# Side-chain changes in a minibinder for calcium and integrin-binding family member 3

Our target was isoform 2 of calcium and integrin-binding family member 3.

Target sequence: MGNKQTVFTHEQLEAYQDNPFRQRIAQVFSEDGDGHMTLDNFLDMFSVMSEMAPRDLKAYYAFKIYDFNNDDYICAWDLEQTVTKLTRGGLSAEEVSLVCEKVLDEADGDHDGRLSLEDFQNMILRAPDFLSTFHIRI

Starting binder: PSIKEKLKKYIEENSEEMKKLVEELKKLIEEEEDEEDLEKILETFFNIVAYFFSIMMLVLLYYIMSN

Here is the predicted structure of the unmutated complex.
């Protein structure tokens, strides 16, 4: 009973597979990036999500979660997959493309077709109601 | 409806679901009925975090489309 090293099973992860961030969250917070979350990894997650965690730390983890191919950039592919899944097909392919193009036009400071951590952090800081509007309280 | 209106609707729907999970989490913490409640607590918390990052992305998209 007391030997739980991995808290989530494959079955629990599958129950929420339509959220595009579940696997990334598990990978980003897991000790070895394999998505197997220990209790210590959950405590780290709780610490990051708390009101006491600085905004820069939250933004850093958000960036890592949105960087689906883990190449230190949020590319157009990452954005298109995210938008399509979050809207559950309610946006047409053309609407998804327009949204993603606008994001890159607004935030891609070096115009390489992808968002760096710096680009992302600057974009988050310009939207000040992000963390003040949505915060987790246990 | 416009893209912005659709995004706002998705934000509202995801926020309502997250709120339900937060209330469920509070109940789980208060009850303490058996040893398996920890797994349910951590699963519920994980799902709340997943909605948080979904809402964060949707709010960011809404902000960008508003400019």
């Amino acid at each position: 009973m007391g030997n739980k090293q991995t808290v989530f099973t494959h079955e629990q992860l599958e129950a929420y597979q339509d959220n595009p961030f579940r696997q990334r969250i598990a990978q980003v917070f897991s000790e070895d990036g394999d998505g197997h979350m220990t209790l210590d990894n959950f405590l780290d997650m709780f610490s990051v999500m708390s009101e006491m965690a600085p905004r820069d730390l939250k933004a850093y983890y958000a960036f890592k979660i949105y960087d689906f191919n883990n190449d230190d950039y949020i590319c157009a592919w990452d954005l298109e997959q995210t938008v399509t899944k979050l809207t559950r097909g309610g946006l047409s392919a053309e609407e998804v493309s327009l949204v993603c193009e606008k994001v890159l036009d607004e935030a891609d400071g070096d115009h390489d077709g992808r968002l760096s951590l710096e680009d992302f952090q600057n974009m988050i800081l310009r939207a000040p109601d992000f963390l003040s509007t949505f915060h987790i309280r246990i | 409806p416009s893209i912005k209106e659709k995004l706002k609707k998705y934000i509202e729907e995801n926020s309502e679901e997250m709120k339900k999970l937060v209330e469920e989490l509070k109940k789980l913490i208060e009850e303490e009925e058996d040893e398996e409640d920890l797994e349910k607590i951590l699963e519920t918390f994980f799902n709340i975090v997943a909605y948080f990052f979904s809402i964060m992305m949707l709010v960011l998209l809404y902000y960008i489309m508003s400019n």

Every structure and outcome here was predicted by computer, and none was measured.

## Phe46 to Ala, Leu58 to Val, Leu61 to Phe

We began in the binder's second helix. Phe46 lay against the target's Arg22, Ile25, Ala26, Phe42 and Met45, Leu58 against its Leu86, and Leu61 against its Val83 and Val99.

Computed binding was about level with the reference, our best design so far, so the starting sequence stayed. Ala46 gave up most of its packing, Val58 kept its partner, and Phe61 added the target's Leu79, Leu86 and Val103. Gain and loss may have cancelled.

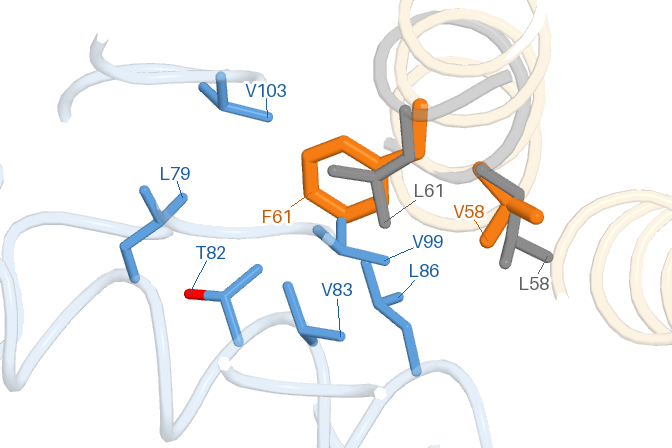
Leu61 to Phe and Leu58 to Val near target Val83, Leu86 and Val99, with old side chains gray, new ones orange and target residues blue. These views use one predicted model apiece and draw its polar contacts as dashes; the description keeps to bonds found in a majority of the models.

## Asn14 to Tyr, Leu60 to Ala

Asn14, in the first helix, had no lasting partner, while Leu60 rested on the target's Met123.

The calculation favored this pair, and it became the reference. Tyr14 hydrogen-bonded to the target's Leu86 backbone and to Arg88, which it also packed against. Ala60 only grazed the target, but binder Met56 now reached target Ile124. A new anchor at 14 or relieved crowding at 60 could explain the gain, as neither change was tested alone.

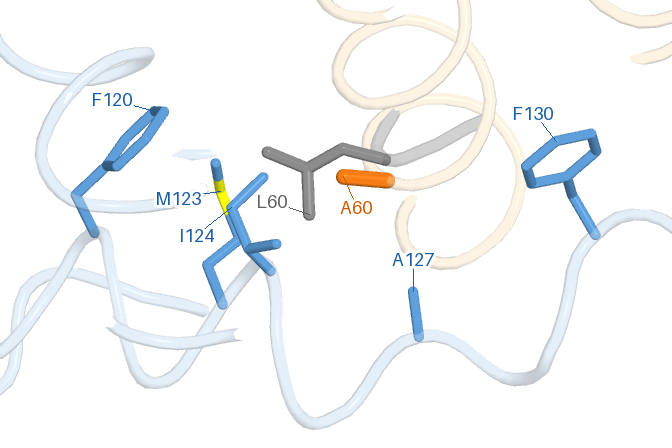
Leu60 to Ala beside target Met123, Ile124 and Ala127.

## Ser15 to Tyr, Phe53 to Tyr

Ser15 brushed the target's Ile136, and Phe53 sat among its Phe29, Met49, Tyr61, Ala62 and Ile65.

The predicted effect was neutral, and we kept neither change. Tyr15 picked up the target's Phe134 as binder Ile11 lost it, perhaps an even trade. Tyr53 retained its neighbors except Phe29, so there seemed to be room for a hydroxyl.

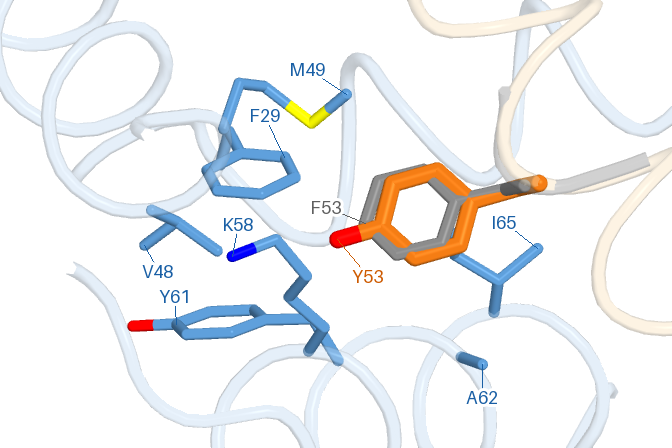
Phe53 to Tyr among target Phe29, Met49, Tyr61, Ala62 and Ile65.

## Tyr10 to Arg, Leu42 to Tyr, Phe52 to Arg

Tyr10 packed against the target's Thr87 and hydrogen-bonded to its backbone. Leu42 touched the target's Leu39 and Phe42, and Phe52 its Met49 and Lys58.

Computed binding hardly moved, so the reference stood. Tyr42 added the target's Val7. Arg10 and Arg52 hydrogen-bonded to its backbone at Thr87 and Met49, but lay near its positive Arg88 and Lys58, where repulsion may have offset any benefit.

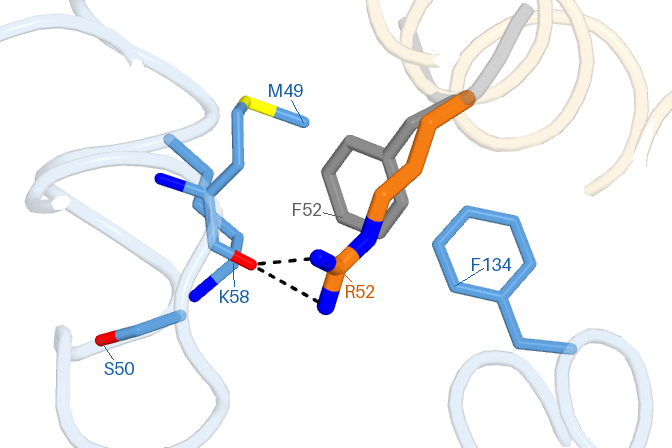
Phe52 to Arg beside target Met49 and Lys58.

## Phe45 to Ser, Val49 to Thr, Met56 to Glu

These binder residues all made nonpolar contacts: Phe45 with the target's Met45, Phe46 and Met49, Val49 with the same methionines, and Met56 with its Ile124.

Making them polar was predicted to be harmless, though it earned no place in the reference. Ser45 held only the target's Phe46, Thr49 kept both methionines, and Glu56 added its Phe130. Extra packing by binder residues 42 and 46 may have compensated.

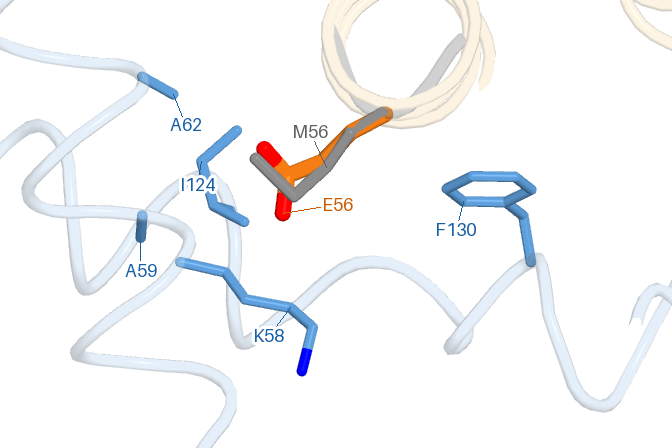
Met56 to Glu near target Lys58, Ile124 and Phe130.

## Lys6 to Glu, Leu42 to Phe

Lys6 touched the target's Leu91 and formed a salt bridge with its Glu95. Leu42 lay on its Leu39 and Phe42.

The calculation showed no preference, and we left both behind. Reversing the charge broke the bridge, but Phe42 reached the target's Val7 and Phe8, and binder Glu13 paired with target Arg88. The lost bridge was apparently replaceable.

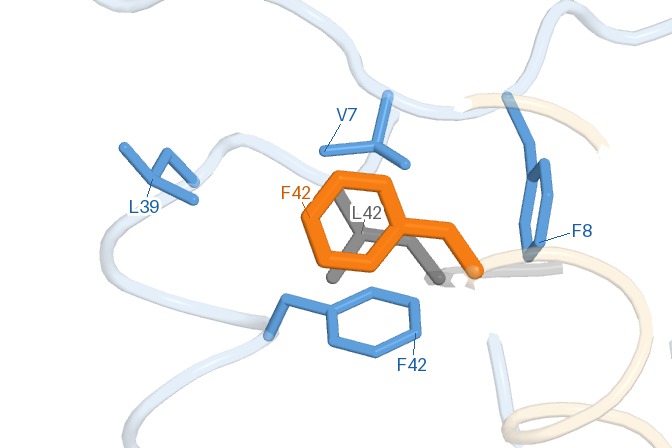
Leu42 to Phe among target Val7, Phe8, Leu39 and Phe42.

## Tyr10 to Glu, Ile11 to Lys, Tyr62 to Pro

Tyr10 held the target's Thr87 and Ile11 touched its Phe134, while Tyr62 had no regular partner.

The predicted effect was negligible, and nothing carried forward. Glu10 traded its backbone hydrogen bond for a salt bridge with the target's Arg88, and Lys11 lost contact. Proline usually strains a helix, but so near the binder's end it may have mattered little.

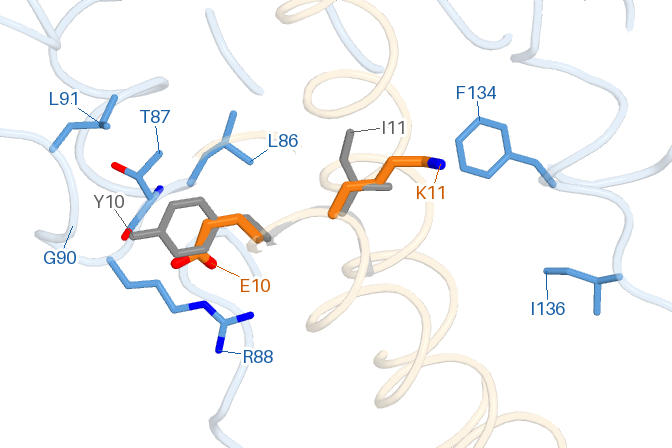
Tyr10 to Glu and Ile11 to Lys near target Thr87, Arg88 and Phe134.

## Phe46 to Met, Phe53 to Ile

Here binder rings were replaced in two pockets, one around the target's Ile25 and Met45, the other around its Ala62 and Ile65.

Computed binding held steady, as did the reference. Met46 kept the ring's partners and added the target's Met37. Ile53 lost the target's Phe29, Met49 and Tyr61, but packed against Ala62, Ile65 and Tyr66. Neither pocket seemed to require an aromatic.

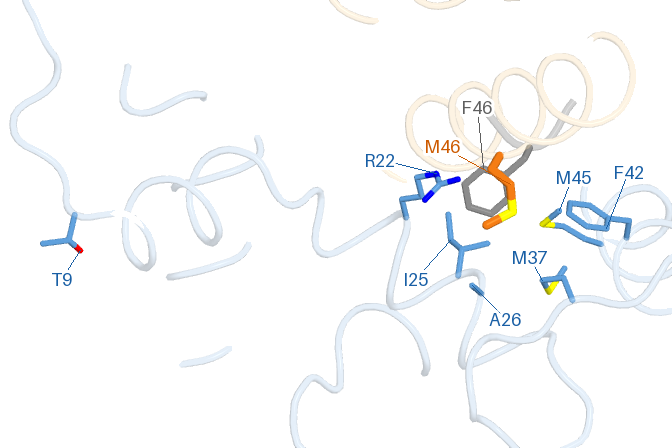
Phe46 to Met among target Arg22, Ile25, Met37 and Met45.

## Phe45 to Tyr, Phe52 to Leu

Both binder rings touched the target's Met49. Phe45 also met its Met45 and Phe46, and Phe52 its Lys58.

This pair was predicted to be harmless but no better, and we set it aside. Both new residues reached the target's Ile136, and Leu52 its Phe134, while Tyr45 lost Met49 and Leu52 lost Lys58. Packing seemed to have shifted without improving.

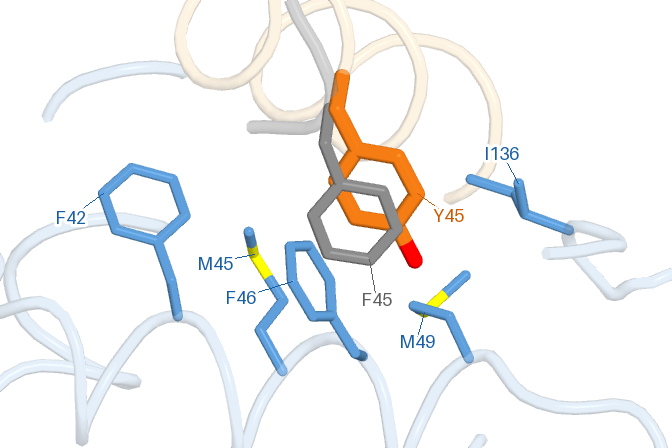
Phe45 to Tyr near target Met45, Phe46, Met49 and Ile136.

## Phe53 to Gln, Met57 to Phe, Tyr62 to His

Phe53 filled its pocket by the target's Ala62, and Met57 nestled among the target's Tyr66, Thr82, Leu86, Phe120 and Met123. Tyr62 made no consistent contact.

Computed binding went down, and we discarded the design. Gln53 lost the target's Phe29, Met49 and Tyr61, Phe57 added its Leu79, and His62 stayed free. Isoleucine had shed the same partners at 53 without a predicted penalty, so burying a polar amide, or crowding by the rigid ring at 57, seemed likelier causes.

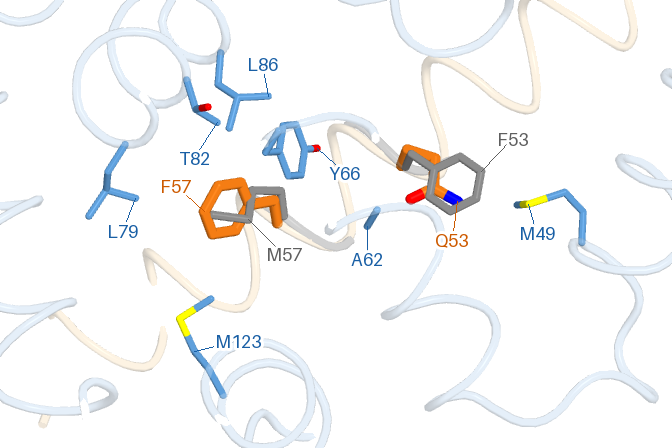
Met57 to Phe and Phe53 to Gln near target Ala62, Tyr66, Leu79 and Leu86.

## Tyr14 to Arg, Val59 to Leu, Tyr62 to His

Tyr14 engaged the target's Leu86 backbone and Arg88, Val59 touched its Phe130, and Tyr62 was unengaged.

The calculation rated this about equal to the reference, which we retained. Leu59 kept its partner and His62 found none. Arg14 preserved the backbone bond and packed against the target's Arg88 despite their like charges, suggesting that reach mattered more here than a ring.

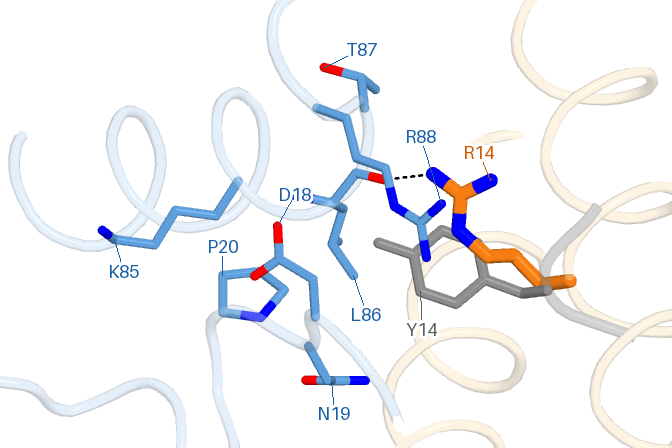
Tyr14 to Arg beside target Leu86, Thr87 and Arg88.

## Tyr10 to Phe, Ile11 to Val

These changes trimmed a hydroxyl from Tyr10, which bonded to the target's Thr87 backbone, and a carbon from Ile11, which touched its Phe134.

The predicted effect was again neutral, and neither was adopted. Phe10 still packed but lost the hydrogen bond, and Val11 fell out of contact. Both lost interactions looked dispensable.

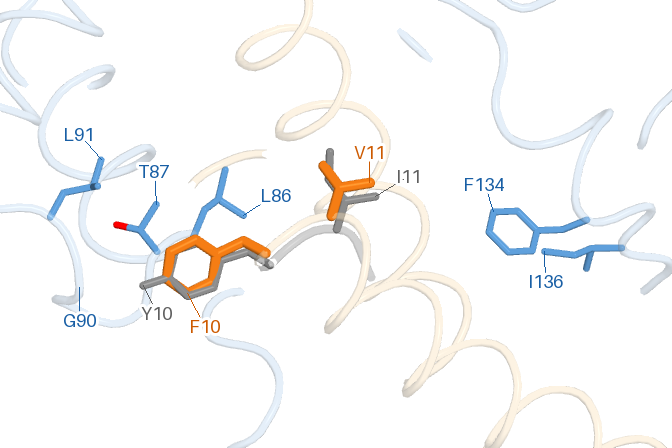
Tyr10 to Phe and Ile11 to Val near target Thr87 and Phe134.

## Glu43 to Asp, Phe46 to Leu, Val59 to Ser

Glu43 only skimmed the target's Phe8. Phe46 occupied the pocket by its Arg22 and Ile25, and Val59 leaned on its Phe130.

Computed binding went up, and all three entered the reference. Asp43 formed a salt bridge with the target's Arg22, Leu46 kept the pocket contacts except Phe42, and Ser59 still touched Phe130. Binder Tyr51 also gained a hydrogen bond to target Arg88. The bridge was a plausible contributor, although no design isolated it.

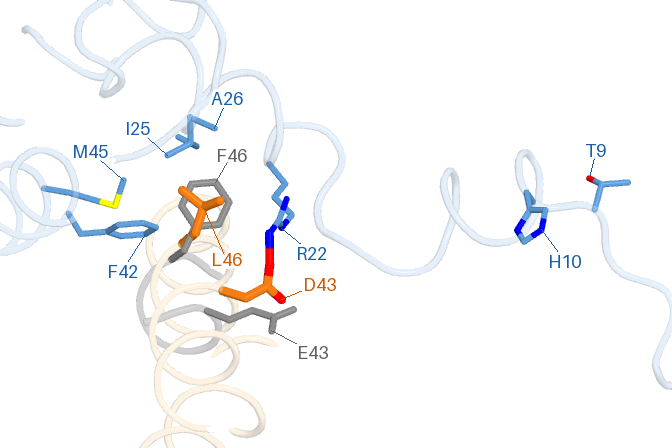
Phe46 to Leu and Glu43 to Asp near target Arg22, Ile25 and Met45.

## Lys26 to Glu, Val49 to Ala

Lys26 had no stable partner, while Val49 touched the target's Ile25, Met45 and Met49.

The pair was predicted to be harmless, without displacing the reference. Glu26 stayed free and Ala49 kept both methionines. Binder Phe53 took over the contact with target Ile25, perhaps covering the loss.

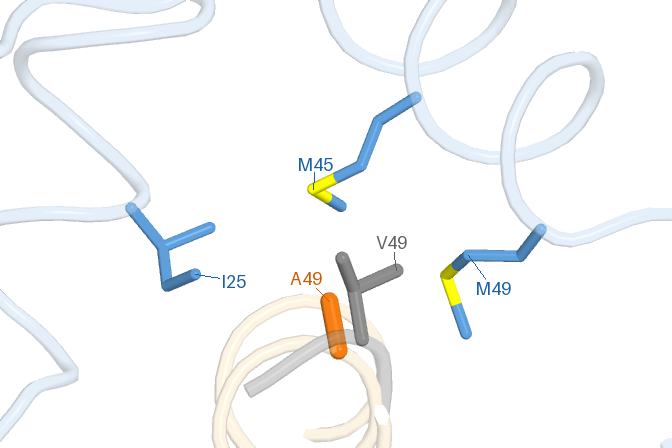
Val49 to Ala beside target Ile25, Met45 and Met49.

## Lys26 to Glu, Ala50 to Gln

The same change at the unengaged Lys26 came with one at Ala50, which touched the target's Asn19 and bonded to it through the binder's backbone.

Computed binding stayed level, and we kept neither. Glu26 grazed the target's Arg137. Gln50 extended to its Phe21 and Ile25 but lost the hydrogen bond, possibly an even exchange.

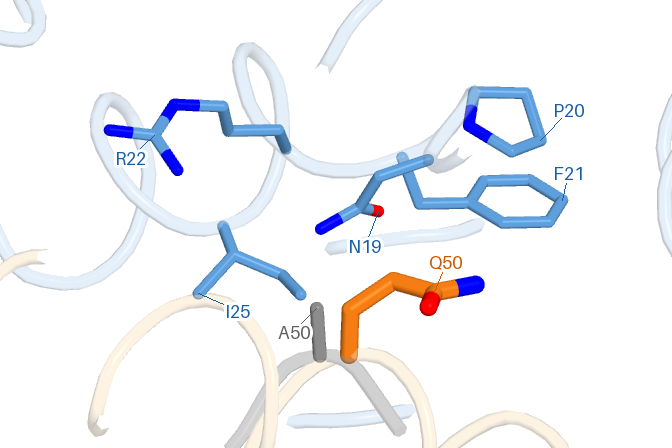
Ala50 to Gln near target Asn19, Phe21 and Ile25.

## Asn47 to Asp, Tyr63 to Arg

Asn47 hydrogen-bonded to the target's Asn19 backbone, and Tyr63 lay across its Arg126, Ala127 and Pro128.

The calculation was indifferent, so the reference remained. Asp47 switched to a salt bridge with the target's Arg22, and Arg63 lost its Ala127. With binder Asp43 already in the reference, another acid may have had little to add.

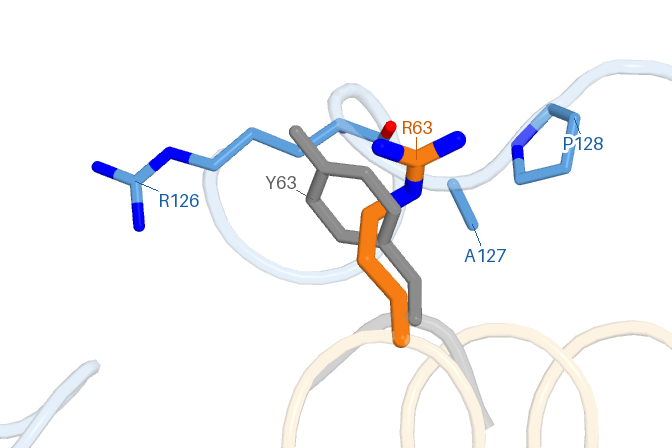
Tyr63 to Arg beside target Arg126, Ala127 and Pro128.

## Lys6 to Arg, Phe45 to Trp, Phe53 to Leu

Lys6 paired with the target's Glu95, and Phe45 covered its Met45, Phe46 and Met49. Phe53 now touched the target's Met49, Lys58, Tyr61, Ala62 and Ile65.

The calculation disfavored this design, and we dropped it. Arg6 kept the bridge and bonded to the target's Gly90 backbone, but Trp45 packed only on its Phe46, and Leu53 only on its Met49. Serine had lost the same contacts at 45 without a predicted cost, so suspicion fell on tryptophan's bulk or the underfilled pocket at 53.

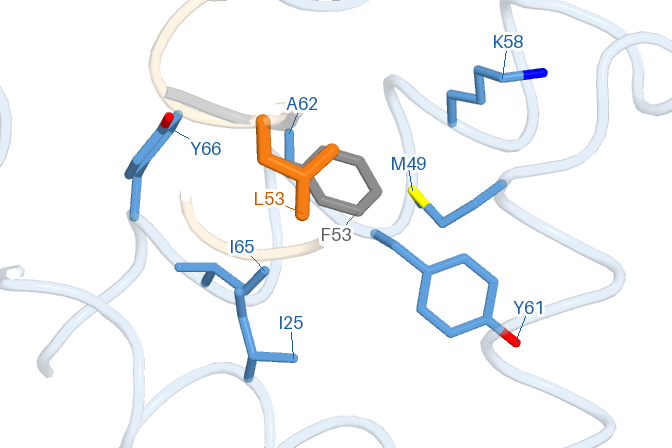
Phe53 to Leu near target Met49, Tyr61, Ala62 and Ile65.

## Leu7 to Phe, Leu42 to Gly, Tyr63 to Phe

Leu7 just reached the target's Thr87, Leu42 touched its Phe42, and Tyr63 covered its Arg126 through Pro128.

Computed binding was essentially unchanged, and none carried forward. Phe7 packed against the target's Thr87 and Val99, Gly42 nearly lost contact, and Phe63 kept its partners. Neither the side chain at 42 nor the hydroxyl at 63 appeared essential.

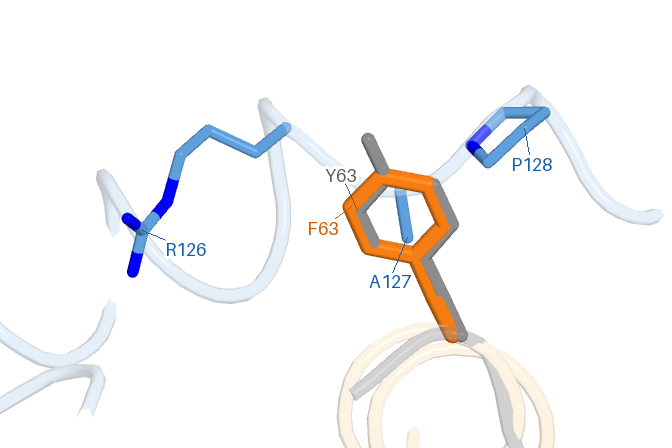
Tyr63 to Phe beside target Arg126, Ala127 and Pro128.

## Lys8 to Leu, Met18 to Leu

Lys8 had no steady partner, and Met18 glanced off the target's Ile138.

The predicted effect was neutral, leaving the reference in place. Leu8 remained unengaged, while Leu18 met the target's Phe134 as binder Ile11 let go, apparently another even swap.

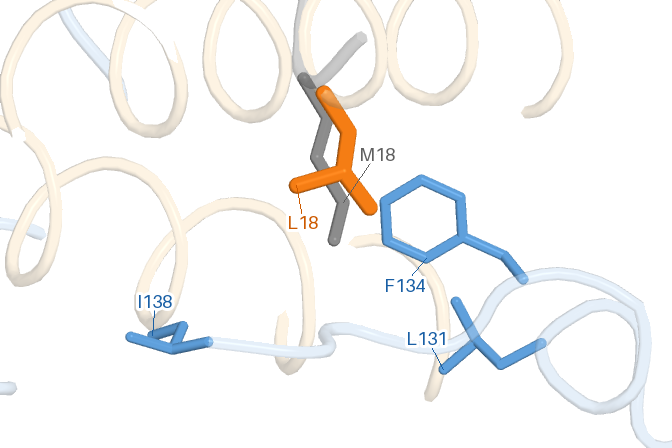
Met18 to Leu near target Leu131, Phe134 and Ile138.

## What the predictions favored

The best design carried Asn14 to Tyr, Glu43 to Asp, Phe46 to Leu, Val59 to Ser and Leu60 to Ala. Its computed binding was far better than the start's, and its interface was predicted with confidence.

Best design: PSIKEKLKKYIEEYSEEMKKLVEELKKLIEEEEDEEDLEKILDTFLNIVAYFFSIMMLSALYYIMSN

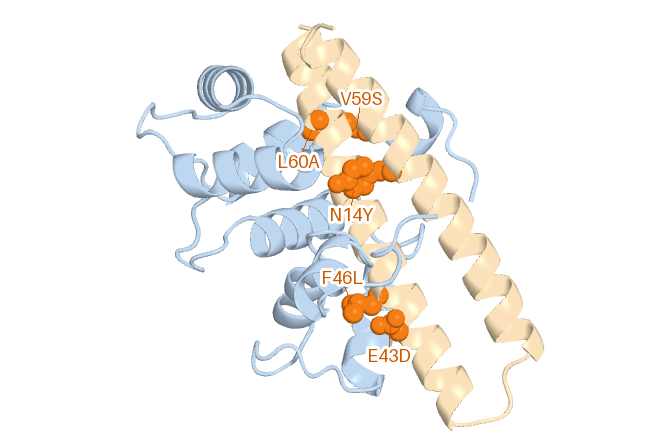
The whole complex, with the target pale blue, the binder pale orange and the changed side chains as orange spheres.

The predictions favored a largely nonpolar second helix. Binder Leu46 sat by the target's Ile25 and Met45, Phe53 by its Ala62 and Ile65, and Met57 by its Tyr66 and Leu86, with binder Ile64 and Met65 reaching target Val103 and Val99. Position 53 accepted Phe, Tyr or Ile, while small residues sufficed at 59 and 60.

Around that core, the favored designs engaged the target's arginines, with an acid at binder position 43 for Arg22 and a long hydrogen-bonding side chain at 14 for Arg88 and the Leu86 backbone. Binder positions 10, 42 and 49 were forgiving, and extra contacts alone often brought no predicted gain.

The combinations to avoid, according to the calculation, were those containing Gln53 with Phe57, or Leu53 with Trp45. No single change could be blamed, but both designs loosened the packing at 53 while enlarging another interface residue.